Scientist: The target is a PadR family transcriptional regulator from Paenibacillus.

Target sequence: MQAKDIVLGLLMQGPKSGYDIKQAYELNLSHFFDASYGSVYPTLKQLEKAGHIRKETIIQEGKPNKHVYSITDEGRQKFVQYLASPVQPDLYRSDVLARLYFGGFAHVQEVTGWLEETLELRQSLLQQLEAVYEESKTILSPPQMLSLQLGLIDYRSQICMFERAISYLKSGYNNGEQIESLHELEWWKVAK

Starting minibinder sequence: MTPLERYAAELAKIRGWTVEEMWDGFDEFFSNADVEISDAEAEEVNDAVLQRFLDQQARLAAQ

Colleague: Every structure and outcome here is a computer prediction, with nothing measured in a laboratory.

Scientist: The first candidate changes binder glutamate 28 to valine. In the second helix, this glutamate hydrogen-bonds to target Asn65 and rests against both it and His67. What happens?

Colleague: The substitution is predicted to weaken binding, and the binder no longer has a reliable placement on the target. Valine cannot make that side-chain hydrogen bond, and its branching suits helices poorly, so either could contribute. The starting sequence remains the working design.

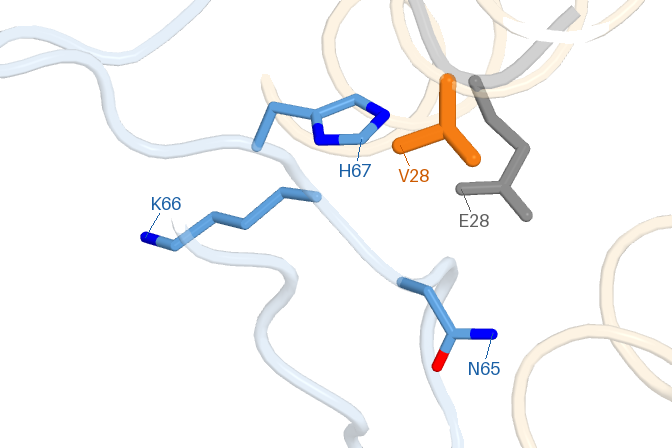
Glutamate 28 to valine near target Asn65, Lys66 and His67, with the old side chain gray, the new one orange and target residues blue. Here and below, any dashes link polar atoms that lie close in one sampled model; the text follows the consensus of the predictions, so the two can differ.

Scientist: Binder Trp23, in the same helix, lies against target Tyr19, Lys22 and Tyr37. What about tryptophan 23 to phenylalanine?

Colleague: That is predicted to be tolerated, without an advantage, so it is not kept. Phenylalanine meets the same target residues, suggesting that a smaller aromatic ring suffices. Elsewhere, binder Glu21 and Phe26 gain contact with target Pro64 and Tyr41 respectively, while binder Ser31 loses its hydrogen bond to target His67.

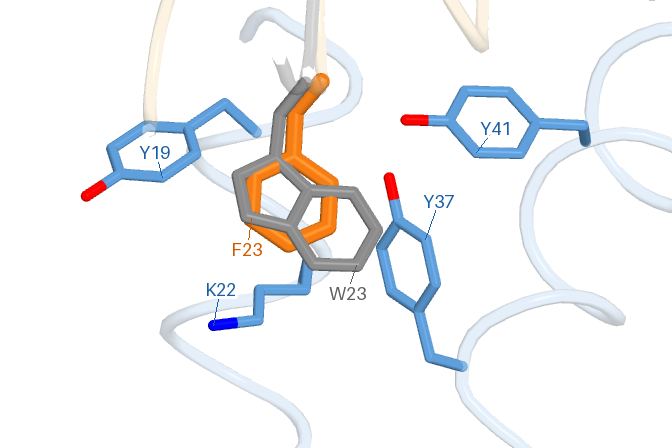
Tryptophan 23 to phenylalanine among target Tyr19, Lys22, Tyr37 and Tyr41.

Scientist: And asparagine 32 to tryptophan? The asparagine ends the binder's second helix and has no lasting target contact.

Colleague: It is predicted to be damaging, and no dependable complex emerges. Lost contacts cannot explain this, though the bulky ring might disturb the turn out of the helix. Asparagine stays.

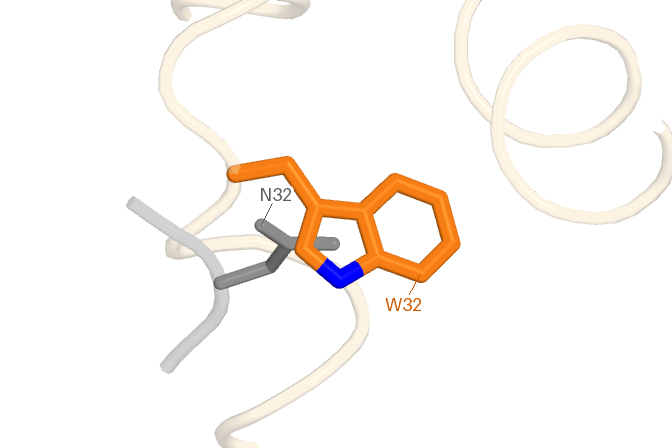
Asparagine 32 to tryptophan, with no target residue close enough to draw.

Scientist: Binder Glu21, early in the second helix, lies along target Lys63 and forms a salt bridge with it. How does glutamate 21 to proline fare?

Colleague: Binding is predicted to weaken, so the candidate is dropped. Its position on the target becomes uncertain. Proline removes both the negative charge and a backbone hydrogen-bond donor, which may cost the salt bridge and strain the helix.

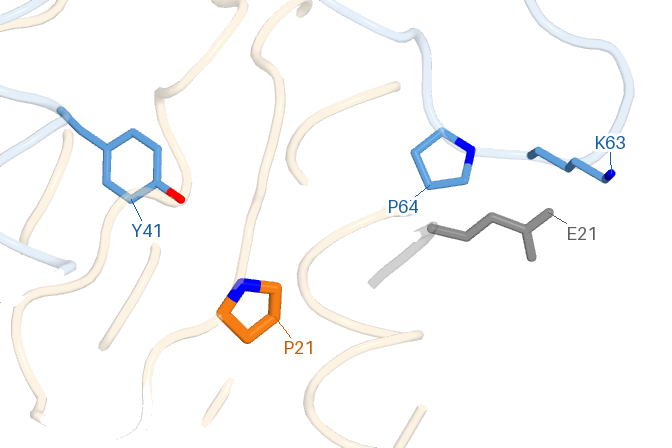
Glutamate 21 to proline, overlaid on the earlier design's pose, with target Tyr41, Lys63 and Pro64.

Scientist: In the binder's first helix, Leu4 touches target Tyr37. What does leucine 4 to lysine do?

Colleague: This substitution is predicted to be damaging and is set aside. No convincing bound arrangement appears, perhaps because a charged amine is a poor replacement for a nonpolar tip against the tyrosine ring.

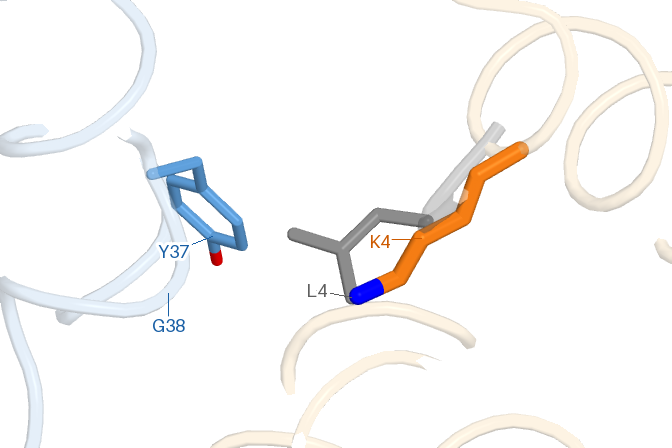
Leucine 4 to lysine beside target Tyr37 and Gly38.

Scientist: Next is glutamate 20 to methionine, in the binder's second helix. The glutamate sits against target Tyr19 and makes a salt bridge with target Lys66.

Colleague: Methionine is predicted to weaken binding, and the docking becomes unreliable. It could in principle cover the tyrosine, but it cannot pair with the lysine, so the missing charge is a plausible cause. The working design keeps Glu20.

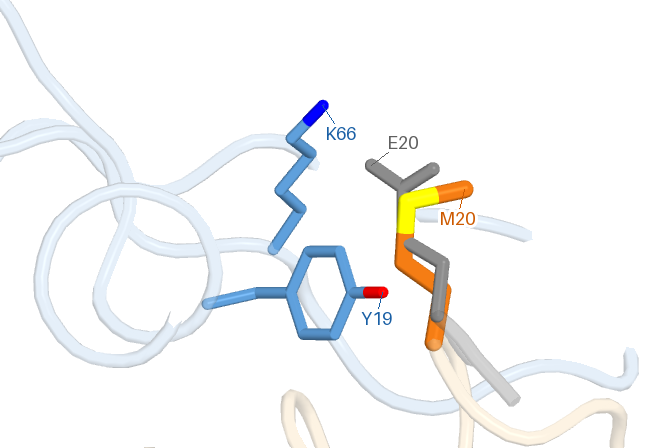
Glutamate 20 to methionine beside target Tyr19 and Lys66.

Scientist: What about glutamate 20 to leucine, replacing that same partner of target Tyr19 and Lys66?

Colleague: Leucine is also predicted to be damaging, again without a trustworthy complex, and is discarded. Flexible and branched nonpolar side chains both fall short, which suggests that this position needs charge or at least polarity.

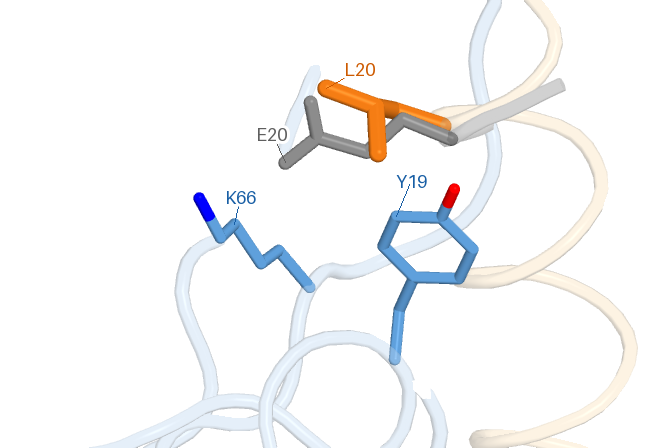
Glutamate 20 to leucine beside target Tyr19 and Lys66.

Scientist: Back at binder Glu28, with its hydrogen bond to target Asn65 and contact with His67, what comes of glutamate 28 to tyrosine?

Colleague: It is predicted to weaken binding, so glutamate remains. The binder finds no well-defined placement. Tyrosine can form hydrogen bonds, but its large, rigid ring probably fits this spot less well than a slender polar chain.

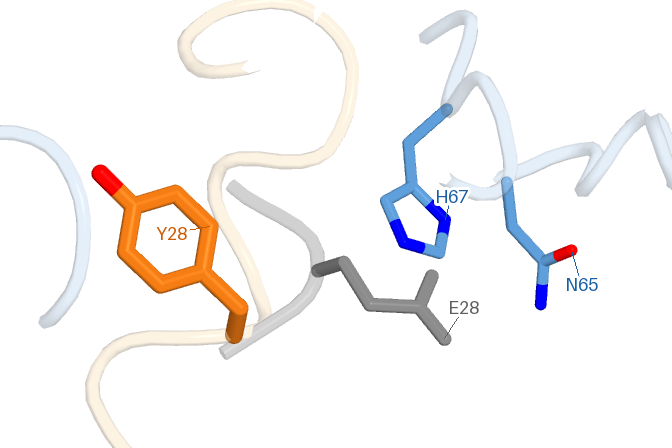
Glutamate 28 to tyrosine near target Asn65 and His67.

Scientist: Tyr7, in the binder's first helix, makes no consistent contact with the target. How does tyrosine 7 to arginine turn out?

Colleague: It is predicted to strengthen binding greatly, and this candidate becomes the working design. Arg7 has no consistent target contact either. However, binder Glu5 now meets target Tyr37, and binder Trp23 and Phe26 meet target Tyr41, while binder Ser31 loses its hydrogen bond to target His67. The benefit seems indirect: arginine may adjust how the helices sit together, or offset some of this acidic binder's charge.

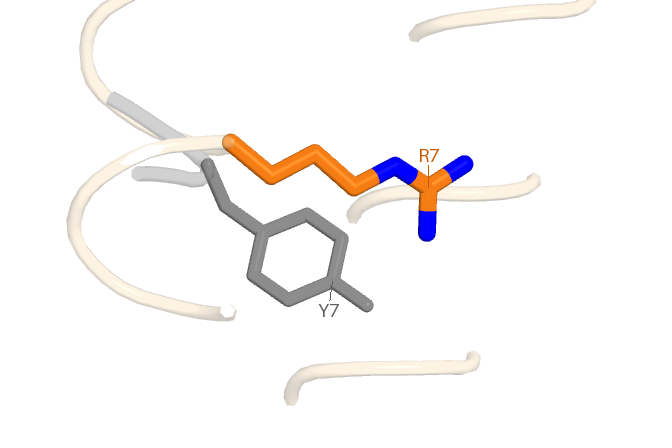
Tyrosine 7 to arginine, with no target residue near enough to show.

Scientist: On that background comes valine 35 to glutamine. The valine sits in the loop after the binder's second helix and only grazes target Lys45.

Colleague: The substitution is predicted to be severely damaging and is not kept. The bound arrangement is no longer credible. So faint a contact hardly explains that; valine may instead help hold the loop against the binder's own core.

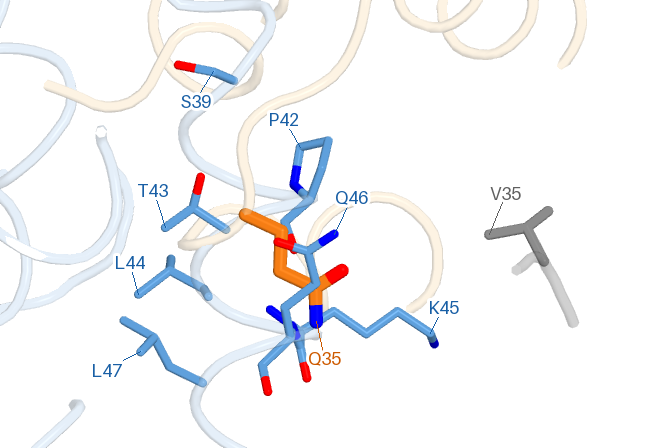
Valine 35 to glutamine, overlaid on the earlier design's pose, near target residues including Pro42, Lys45 and Gln46.

Scientist: What about binder glutamate 28 to glutamine? The glutamate still hydrogen-bonds to target Asn65 and leans on His67.

Colleague: Glutamine is predicted to be tolerated, with no clear gain, so the working design is unchanged. It only brushes those target residues, suggesting that neither the charge nor the hydrogen bond is essential. Similar shape and polarity may be what valine and tyrosine lack, although those candidates also lack Arg7.

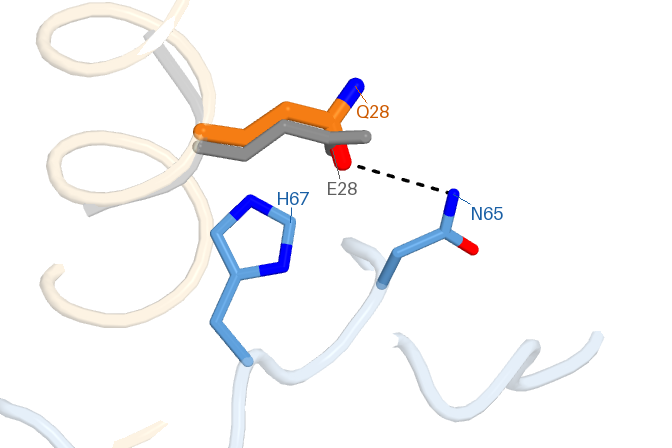
Glutamate 28 to glutamine near target Asn65 and His67.

Scientist: Binder Phe30, in the second helix, nestles against target Tyr41, Pro42 and Lys45, and its backbone hydrogen-bonds to that lysine. What follows from phenylalanine 30 to aspartate?

Colleague: Binding is predicted to weaken sharply, with no reliable docking left. Even with a lysine nearby, a short, charged side chain probably cannot replace the ring's broad nonpolar surface, and it is costly to bury. Phe30 stays.

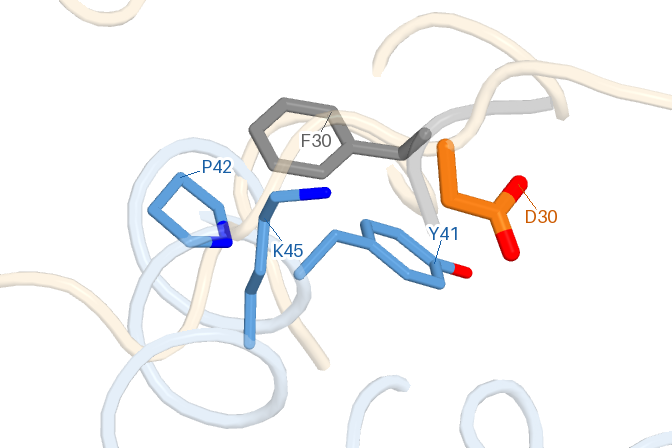
Phenylalanine 30 to aspartate, overlaid on the earlier design's pose, with target Tyr41, Pro42 and Lys45.

Scientist: In the following loop, binder Ala33 makes a backbone hydrogen bond to target Lys45. And alanine 33 to glycine?

Colleague: That is predicted to be very damaging, so alanine is retained. Gly33 has no stable target contact, binder Phe30 loses both its hydrogen bond and its packing with target Lys45, and binder Trp23 leaves target Tyr41. A new hydrogen bond from binder Glu28 to the backbone of target Asn65 does not compensate. Glycine's flexibility likely loosens the backbone that receives the lysine.

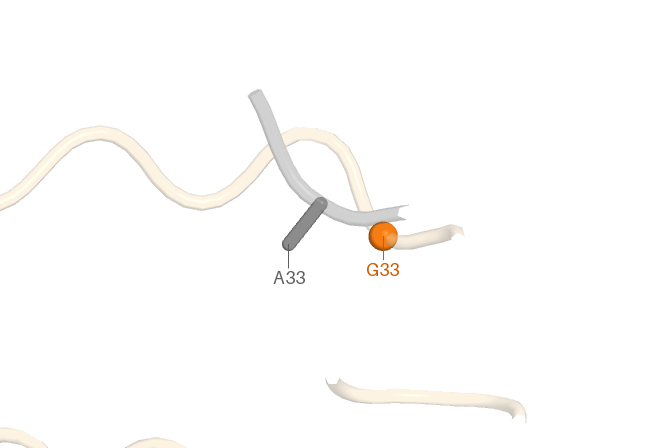
Alanine 33 to glycine, with no target residue within drawing range.

Scientist: The next candidate changes glutamate 41 to asparagine in the binder's third helix, where the glutamate has no persistent target contact.

Colleague: This is predicted to be advantageous, and it joins Arg7 in the working design. Asn41 has no persistent target contact either, so the contacts leave the gain unexplained. Less repulsion among the binder's nearby acidic residues is one possibility.

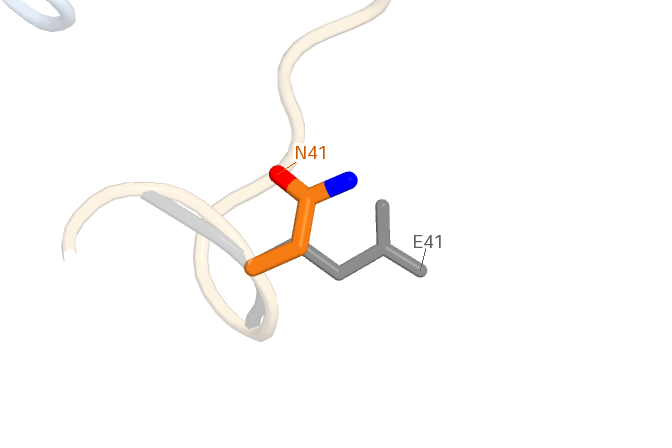
Glutamate 41 to asparagine, with no target residue close enough to appear.

Scientist: Further along that helix, binder Asn46 rests on target Gly38 and Pro42. What does asparagine 46 to arginine bring?

Colleague: It is predicted to weaken binding and is left behind. Arginine keeps those contacts and adds a hydrogen bond to target Ser36, but binder Ala42, Glu43 and Leu50 lose their packing against target Pro42, Gly38 and Tyr37 respectively. The longer side chain may wedge the helix away from the target.

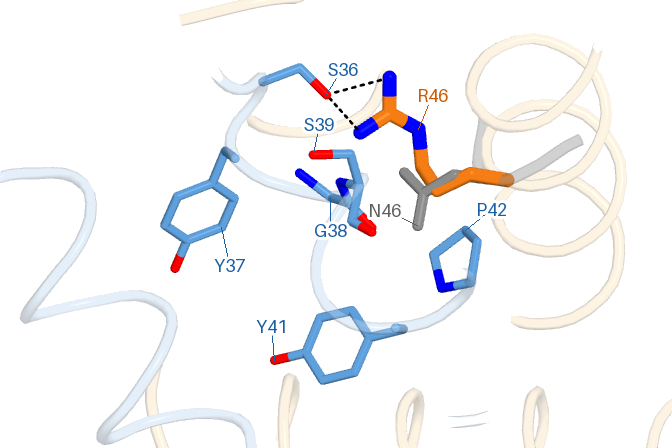
Asparagine 46 to arginine near target residues including Ser36, Tyr37, Gly38 and Pro42.

Scientist: Binder Glu43, also in the third helix, hydrogen-bonds to target Ser36 and touches Gly38. How about glutamate 43 to asparagine?

Colleague: The substitution is predicted to be tolerated but offers no advance, so it is not adopted. Asn43 hydrogen-bonds to the backbone of target Ser36 and Ser39 and to the Ser39 side chain, and binder Asn46 also reaches that serine. Meanwhile, binder Glu5 and Trp23 lose contact with target Tyr37, and binder Ala42 with target Pro42. The gains and losses appear to cancel.

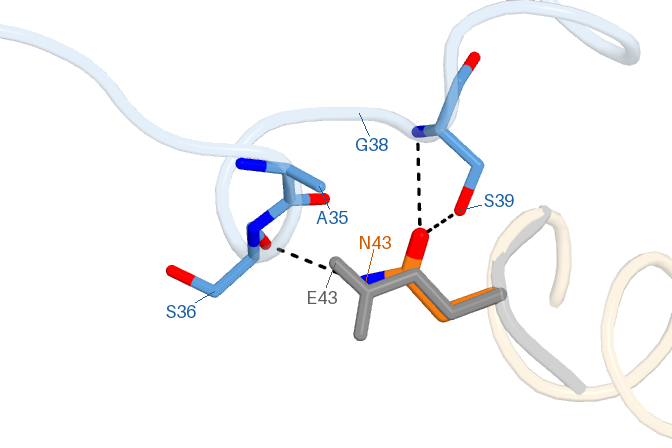
Glutamate 43 to asparagine beside target Ala35, Ser36, Gly38 and Ser39.

Scientist: With Asn41 now in the binder, what does glutamate 28 to glutamine do? The glutamate again touches target Asn65 and His67, hydrogen-bonding to the former.

Colleague: Predicted binding is about the same, and Glu28 stays. Glutamine lies against both target residues without the hydrogen bond, supporting the idea that fit matters more than charge here.

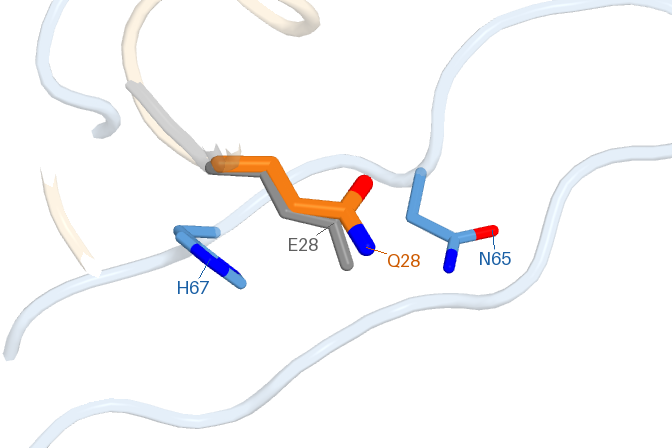
Glutamate 28 to glutamine alongside target Asn65 and His67.

Scientist: Which design comes out best overall?

Colleague: The one combining tyrosine 7 to arginine with glutamate 41 to asparagine. It is predicted to bind much more strongly than the starting design, and its interface is modelled with confidence.

Final sequence: MTPLERRAAELAKIRGWTVEEMWDGFDEFFSNADVEISDANAEEVNDAVLQRFLDQQARLAAQ

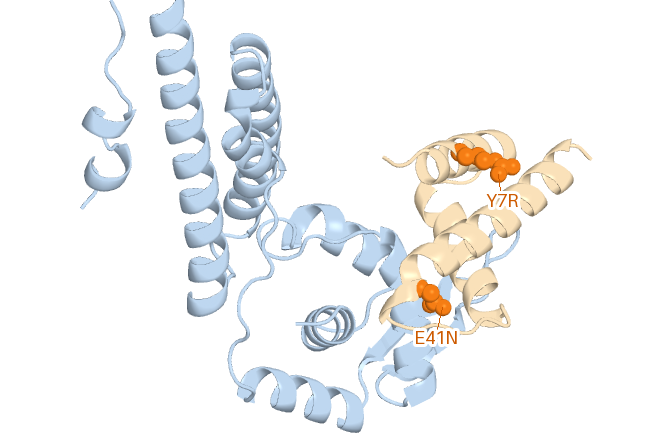
The whole final complex, with the target pale blue, the binder pale orange and the substituted side chains, Arg7 and Asn41, as orange spheres.

Scientist: So what does this target want from a binder?

Colleague: The predictions favor aromatic side chains on the binder's second helix: tryptophan or phenylalanine at 23 against target Tyr19, Lys22 and Tyr37, and Phe30 against target Tyr41, Pro42 and Lys45. They also favor acidic partners for the target's lysines, with binder Glu20 pairing with Lys66 and binder Glu21 with Lys63. Binder Asp24 also pairs with target Lys66, and binder Asp27 hydrogen-bonds to target Tyr69, though no candidate probes either. Binder position 28 suits glutamate or glutamine.

Beyond that helix, the predictions favor keeping the binder's loop residues Ala33 and Val35 near target Lys45, a compact residue such as asparagine at 46 over target Gly38 and Pro42, and glutamate or asparagine at 43 near target Ser36. They disfavor nonpolar replacements at binder position 20, proline at 21, valine or tyrosine at 28, lysine at 4, aspartate at 30, glycine at 33, glutamine at 35, and added bulk at 32 or 46. Both predicted gains, Arg7 and Asn41, arise without steady target contact, so the positions supporting the interface deserve attention too.